Researcher: A tyrosine on one of the target's strands is met by two binder helices at once. The target is a putative acyltransferase from Gammaproteobacteria, possibly just one domain of it, and the design is a 93-residue minibinder.

Target sequence: MMTNLCIRRATLADAEAISHVIIQTLKEVSSKDYPDSVINEVIKSFSKEQITVKMKQRKIIVITEKNHIIGTASLEGNLVRTVFVLPNKQGKKAGSLLMHYLEEMARKESISSLTVSSSITAEGFYQKLGYSALSNEYYGEERTIIMEKKLSELP

Starting binder: MEEFAELFRRAREIIAALDEKDPHDPDGQEQLREAYRIFEEIEDQLRASFRGDSGSHFGEDDIGEDELREAFQSIFTKIQAFRLLRRDNNQNI

This is the structural model for those sequences.
């Protein structure tokens, strides 16, 4: 049976599934780099209820495999937010497909560029999609890389 | 030299302000940077206080080393969580 990946706007009925994707990814991946206390604090911002609140301010999309939500991404204006793909579903281009869909949504709204706050680990992913580093935000020895892709210009 | 009570008070004020904001708010970057600076100052003072000859213990009537370390860890956890929430993802996609 062929795998069928579909992308669509999220609805309120999706809030619990979106929360699960994010929390499971944080627990399985980010827990390798951060204490459990930090992860437990972060996941409070991604409860089902908090996802419903975020839907009021963001355009949230989901990617499904066989009708199961395996990833999410969102836009708040021109700002890319909350890009997560389940760990066991990485390597299937789900992240790239989500970003392409966000970029088309942005173009339809006449948004000329997208900005993302990338980790050092995710920088290569965004570079391959045509994002370029604009600046760094430093927090001690850690940094967040502010990256931008212009949508109205040829690559 | 700032006392522990003042450093913790300032850190808690910054955390409270950050809790009221969207993690991606542009003003949050400077507040988070300042919180990290205060965190490092508290850590340095804890090291100096409990490594030196003045002792690592405060008697029964004082706030103990364990209580200070727990307060420090709570602040650190909040600061770290805000840093993670400012990023658009926390994994390699």
């Amino acid at each position: 049976m062929m795998t069928n990946l579909c992308i669509r706007r999220a609805t309120l009925a999706d809030a619990e599934a979106i929360s699960h994707v994010i929390i499971q990814t944080l627990k399985e991946v980010s827990s390798k780099d951060y204490p459990d206390s930090v992860i437990n604090e972060v996941i409070k911002s991604f409860s089902k209820e908090q996802i419903t609140v975020k839907m009021k301010q963001r355009k949230i999309i989901v990617i499904t495999e066989k009708n199961h939500i395996i990833g999410t991404a969102s836009l708040e204006g021109n700002l890319v937010r909350t890009v997560f793909v389940l760990p066991n579903k990485q390597g299937k281009k789900a992240g790239s497909l989500l970003m392409h869909y966000l970029e088309e949504m942005a173009r339809k709204e006449s948004i000329s560029s997208l900005t993302v706050s990338s980790s050092i680990t995710a920088e290569g992913f965004y570079q391959k999609l045509g994002y370029s580093a604009l600046s760094n935000e430093y927090y001690g020895e850690e940094r967040t890389i502010i990256m931008e892709k212009k949508l109205s210009e040829l690559p | 030299m700032e006392e522990f009570a003042e450093l913790f008070r300032r850190a808690r004020e910054i955390i409270a302000a950050l809790d009221e904001k969207d993690p991606h708010d542009p003003d949050g970057q400077e507040q988070l940077r300042e919180a990290y600076r205060i965190f490092e100052e508290i850590e340095d003072q804890l090291r100096a206080s409990f490594r030196g000859d003045s002792g690592s213990h405060f008697g029964e009537d004082d706030i103990g080393e364990d209580e200070l370390r727990e307060a420090f860890q709570s602040i650190f956890t909040k600061i770290q969580a805000f840093r993670l929430l400012r990023r658009d993802n926390n994994q390699n996609i």

How does the binder sit?

Modeller: Its second and third helices meet that residue, target Tyr139. The third also lies along the target helix bearing Val38, Glu41 and Val42, then gives way to a tail that runs past target Arg81 to Phe125. None of these binders has been made or assayed; all structures and binding effects are computed.

Researcher: What happens when the binder carries T77E+D88Q?

Modeller: Predicted binding is greatly reduced, and no reliable pose emerges. Binder Thr77 originally hydrogen-bonds to target Ser37, and binder Asp88 forms a salt bridge with target Arg81. Glutamine cancels that charge pairing, while Glu77 may put an acid near target Glu41. Either could be responsible.

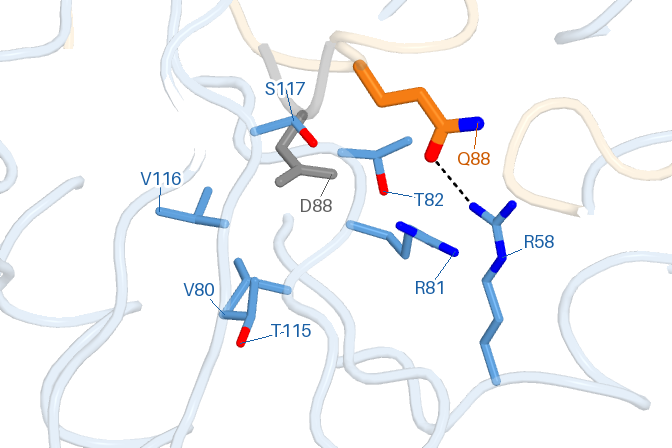
D88Q is shown near target Arg81, Thr82 and Ser117, with the old side chain gray, the new one orange and target residues blue. In every panel, a dashed line is a polar contact in that particular model; the discussion ignores those that don't recur across predictions.

Researcher: And L85S+N90G?

Modeller: This mutant is predicted to bind more weakly. Binder Leu85 rests against target Val42, Ser45 and Phe46, whereas the small, polar serine only grazes Val42. Binder position 90 makes little contact as either residue, so the lost hydrophobic packing is the likelier cause.

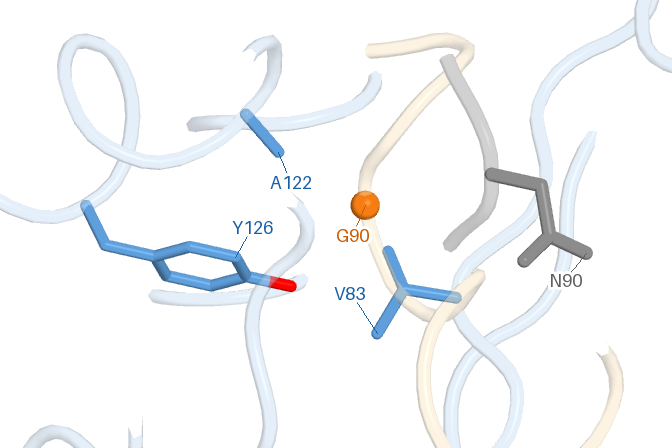
N90G is shown with target Val83, Ala122 and Tyr126, the old binder overlaid on the new pose.

Researcher: How does Q29E+A81E fare?

Modeller: The predicted effect is strongly negative, with no trustworthy placement of the binder. Binder Gln29 normally lies against target Glu137 and Tyr139, and binder Ala81 against target Glu41. Each mutation would set a negative charge beside another, making repulsion a plausible explanation.

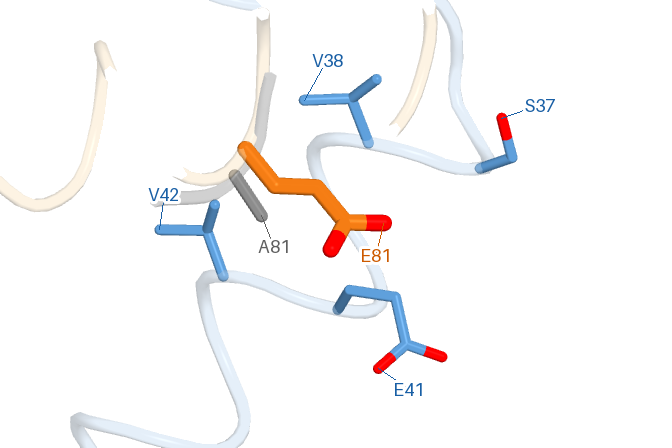
A81E is shown with target Ser37, Val38, Glu41 and Val42.

Researcher: What about A81G+L85I?

Modeller: The pair is predicted to be very damaging, and the pose becomes uncertain. Glycine removes the methyl that binder Ala81 lays against target Glu41, and tends to loosen helices. Isoleucine branches closer to the backbone than binder Leu85 and may fit target Val42 and Phe46 less well. Their effects cannot be separated.

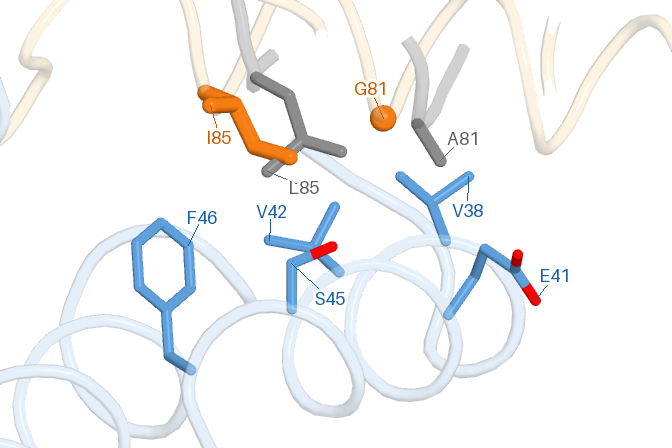
L85I and A81G are shown with target Val38, Glu41, Val42, Ser45 and Phe46.

Researcher: What does L32Y+D88S do?

Modeller: It reduces predicted binding. Binder Tyr32 sits against target Tyr139 just as the leucine does. Binder Ser88, however, touches target Phe84, giving up the aspartate's salt bridge to target Arg81 and its backbone hydrogen bond to target Thr82. Binder Asp22 picks up salt bridges with target Arg58 and Arg81, apparently without making up the loss.

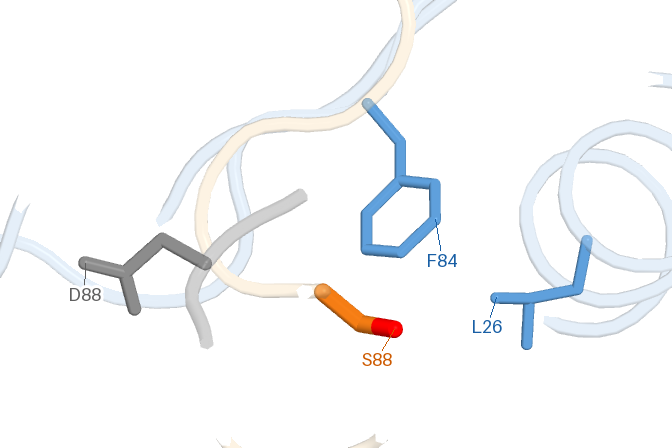
D88S is shown with target Leu26 and Phe84, the old binder overlaid on the new pose.

Researcher: And if the mutations are D88L+N92Q?

Modeller: Weaker binding is predicted. Binder Leu88 leaves target Arg81 and Thr82 for the hydrophobic Leu26 and Phe84. Binder residue 92 keeps its backbone bond to target Gln90 but moves from target Thr121 to Val29. The tail seems to settle differently, and its new hydrophobic contacts may be a poor exchange for the polar anchor.

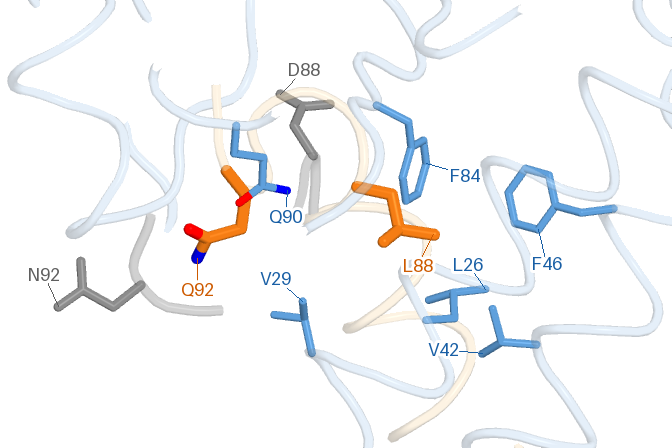
D88L and N92Q are shown with target Leu26, Val29, Phe84 and Gln90, the old binder overlaid on the new pose.

Researcher: How does L84K+R87Y compare with the starting design?

Modeller: The predicted effect is negative. Binder Lys84 still meets target Tyr34 and Val42, but brings a charge to a largely nonpolar spot suited to the original leucine. Binder Tyr87 spreads over target Ser117, Tyr139, Thr144 and Ile146, losing the arginine's hydrogen bond to target Tyr34. Touching more residues need not mean a better fit.

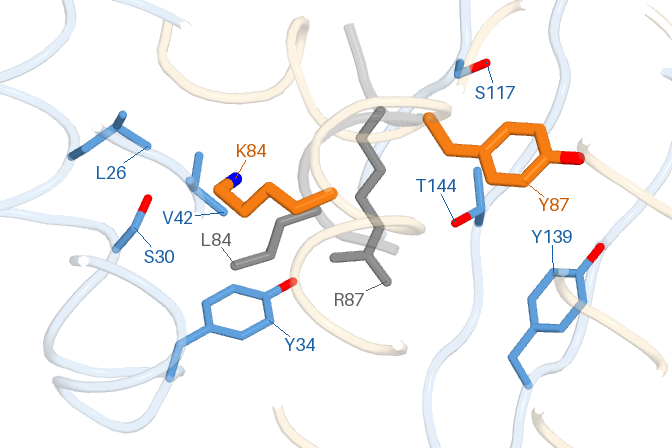
R87Y and L84K are shown with target Tyr34, Val42, Ser117, Tyr139 and Thr144.

Researcher: What is the result for R33Y+R87W?

Modeller: Predicted binding is reduced. Binder position 33 only brushes the target before and after. Binder Trp87 keeps the arginine's packing against target Ser119 and Thr144, and hydrogen-bonds to Thr144 in place of Tyr34. Binder Arg83 also loses its bond to target Tyr34. The large ring may disturb its neighbors, though the contacts give no clear cause.

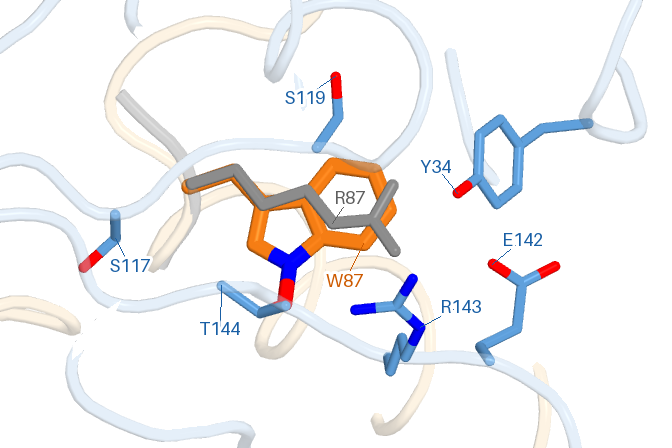
R87W is shown with target Tyr34, Ser119, Glu142 and Thr144.

Researcher: And L84I+R87Q?

Modeller: Predicted binding is improved, and this becomes the working design. Binder Ile84 preserves the hydrophobic contact with target Tyr34 and Val42. Binder Gln87 stays against target Ser119 and Thr144, switching its hydrogen bond from Tyr34 to Thr144. Tryptophan makes that bond too, so the bond alone is unlikely to explain the gain. A slimmer amide may suit these hydroxyl groups, or isoleucine may fit more snugly.

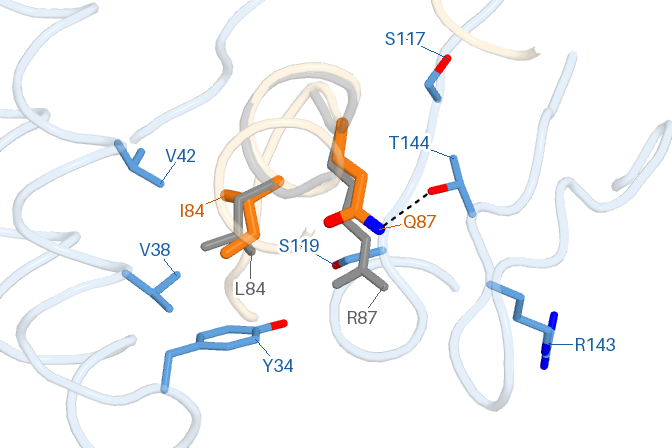
R87Q and L84I are shown with target Tyr34, Val42, Ser119 and Thr144.

Researcher: What does K78L+D88E do to that working design?

Modeller: The mutant is predicted to bind far more weakly. Binder Leu78 still touches target Glu41 but cannot form the lysine's salt bridge. In the working design, binder Asp88 pairs with target Arg81 and hydrogen-bonds to the backbones of target Thr82, Val83 and Ser117. The longer glutamate pairs with target Arg58 instead and lets go of Ser117. Both losses could matter.

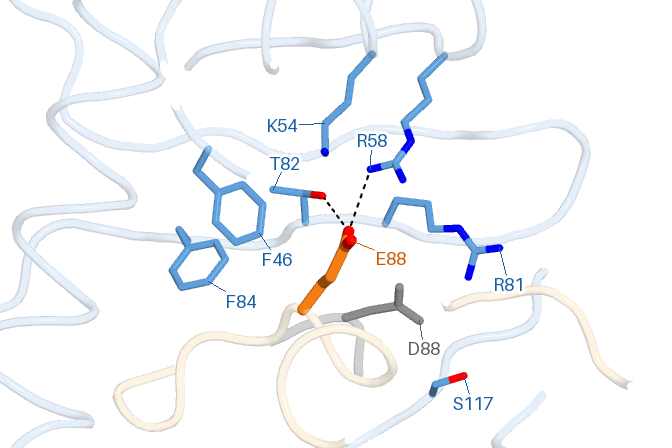
D88E is shown with target Arg58, Arg81, Thr82 and Ser117.

Researcher: How does G28F+Q80F turn out?

Modeller: It is predicted to be advantageous and carries forward as the working design. Binder Gln80 touches target Val38, while Phe80 covers both Val38 and Tyr34, an aliphatic and aromatic patch that suits a phenyl ring. Binder His24 and Gln87 also gain hydrogen bonds, to target Ser117 and Glu142 respectively. Binder residue 28 has no lasting target contact in either form, but phenylalanine could help by steadying the second helix.

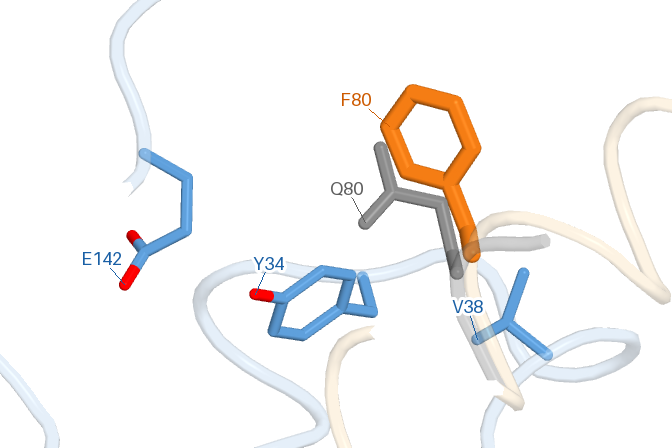
Q80F is shown with target Tyr34, Val38 and Glu142.

Researcher: What follows from I84T+Q91A?

Modeller: A large reduction in predicted binding. Binder Thr84 keeps the isoleucine's contact with target Val42 but loses target Tyr34, which binder Phe80 also leaves. Binder Ala91 cannot make the glutamine's hydrogen bond to the backbone of target Val85. The hydrophobic cluster and the tail probably both loosen.

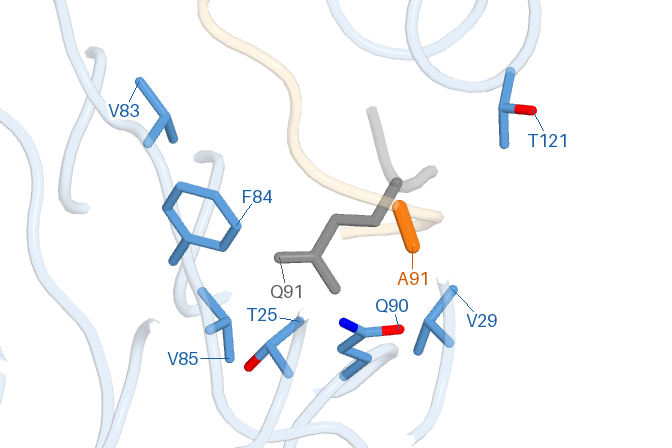
Q91A is shown with target Val85, Gln90 and Thr121.

Researcher: And L32D+Q87S?

Modeller: The predicted effect is strongly negative. Binder Asp32 stays on target Tyr139 and adds a hydrogen bond, though it replaces a hydrophobic leucine with a charge. Binder Ser87 seems too short to stand in for glutamine, losing the bonds to target Glu142, Thr144 and the Arg143 backbone.

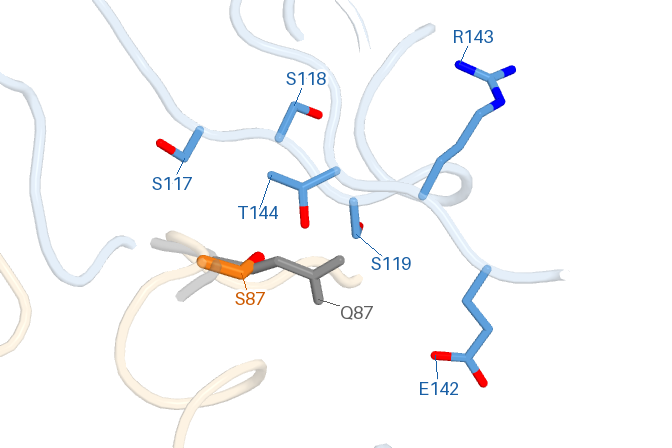
Q87S is shown with target Ser119, Glu142, Arg143 and Thr144.

Researcher: What about L32H+D88E?

Modeller: This mutant is predicted to bind more weakly than the working design. Binder His32 keeps the contact with target Tyr139 and hydrogen-bonds to it. Binder Glu88 forms salt bridges with both target Arg58 and Arg81, yet loses the aspartate's bonds to target Ser117, as does binder His24. Negative charge alone appears insufficient at position 88, where aspartate's shorter reach may matter.

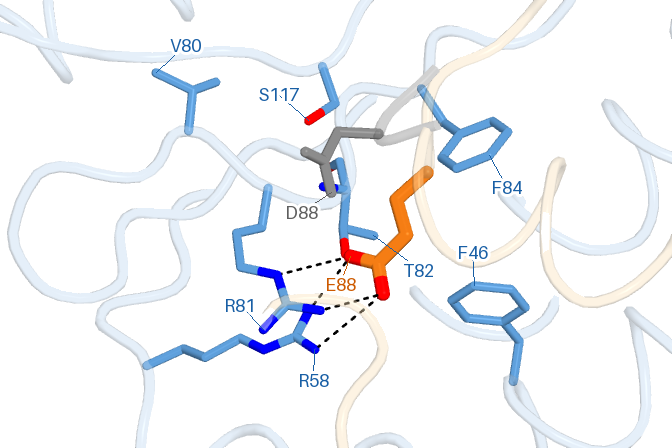
D88E is shown with target Arg58, Arg81, Thr82 and Ser117.

Researcher: How does R83L+R86K fare?

Modeller: Predicted binding is sharply reduced. Binder Leu83 still lies against target Tyr139 and Glu142 but lacks the arginine's hydrogen bond to the Tyr139 backbone. Binder Lys86 keeps its charge, yet loses the salt bridge to target Glu137 and the contact with target Thr144. This acidic region may need arginine's length and broad hydrogen-bonding tip.

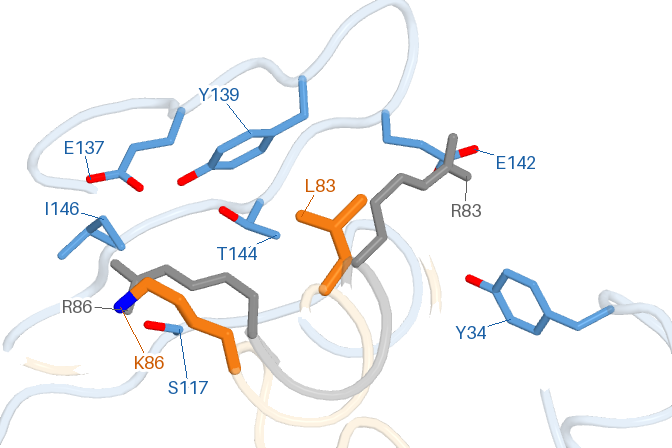
R86K and R83L are shown with target Glu137, Tyr139, Glu142 and Thr144.

Researcher: What happens with I84N+I93M?

Modeller: The combination is predicted to be highly damaging, leaving no dependable pose. Asparagine puts a polar group where binder Ile84 meets target Tyr34 and Val42, recalling the threonine and lysine mutants. Methionine is hydrophobic but more flexible than binder Ile93, which nestles against target Val83, Val85 and Phe125. Position 84 is the stronger suspect, though neither change appears alone.

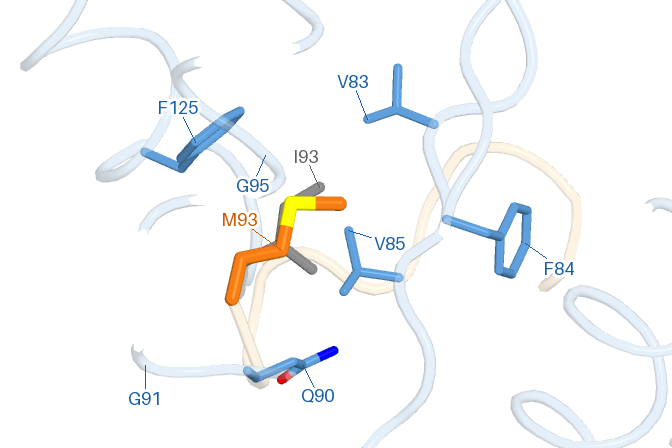
I93M is shown with target Val83, Val85 and Phe125.

Researcher: And E40D+R83Y?

Modeller: Much weaker binding is predicted, and the binder cannot be placed with confidence. Binder Glu40 only skims target Gly140, so shortening it has little contact to disrupt. Tyrosine at binder position 83, like leucine, removes the positive charge beside target Glu142 and may forfeit the bond to the target Tyr139 backbone.

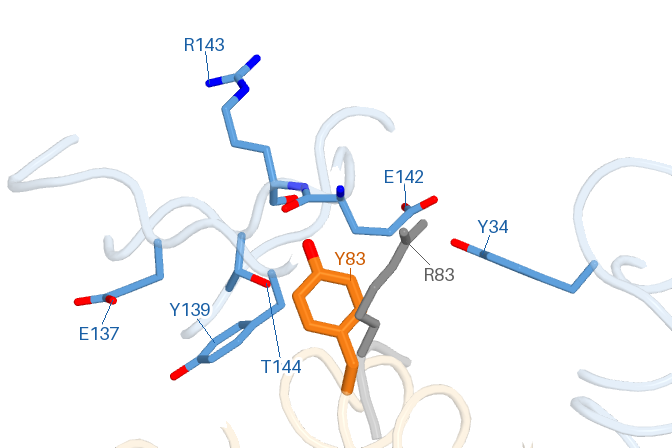
R83Y is shown with target Tyr34, Glu137, Tyr139 and Glu142.

Researcher: Which design is best overall?

Modeller: The one carrying G28F+Q80F+L84I+R87Q. It is predicted to bind far more tightly than the starting design, with a confidently modelled interface.

Final binder: MEEFAELFRRAREIIAALDEKDPHDPDFQEQLREAYRIFEEIEDQLRASFRGDSGSHFGEDDIGEDELREAFQSIFTKIFAFRILRQDNNQNI

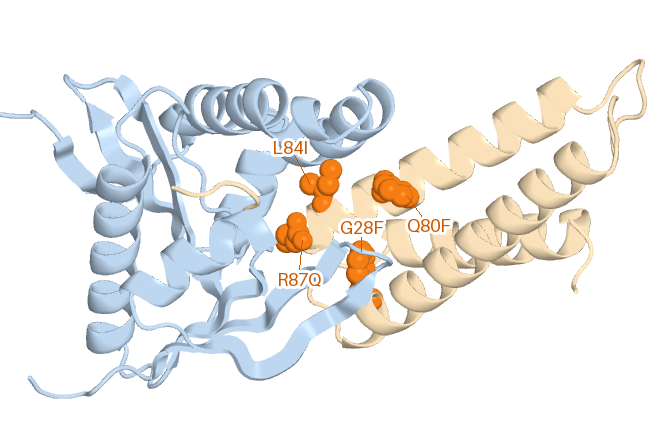
The final complex is shown with the target pale blue, the binder pale orange and side chains that differ from the start as orange spheres.

Researcher: So what does this target want from a binder?

Modeller: Every mutant changes two residues, so preferences at single positions are inferred. The predictions favor a hydrophobic face on the binder's third helix, with Phe80, Ile84 and Leu85 covering target Tyr34, Val38, Val42 and Phe46. Beside it, they favor binder Thr77 at target Ser37, and a small Ala81 and positive Lys78 at target Glu41. Binder Leu32 rests on target Tyr139, with binder Arg83 and Arg86 facing the acids around it.

In the tail, they favor precise polar fits: Gln87 at target Glu142 and Thr144, Asp88 at target Arg81 and Ser117, and Gln91 at the target Val85 backbone. Binder Ile93 supplies a hydrophobic contact with target Phe125.

They disfavor acids near target Glu41 or Glu137, polar residues at binder positions 84 and 85, large rings or a short serine at 87, and loss of the arginines at 83 and 86. Every mutant that replaces binder Asp88 is predicted to bind more weakly, even when the charge is kept.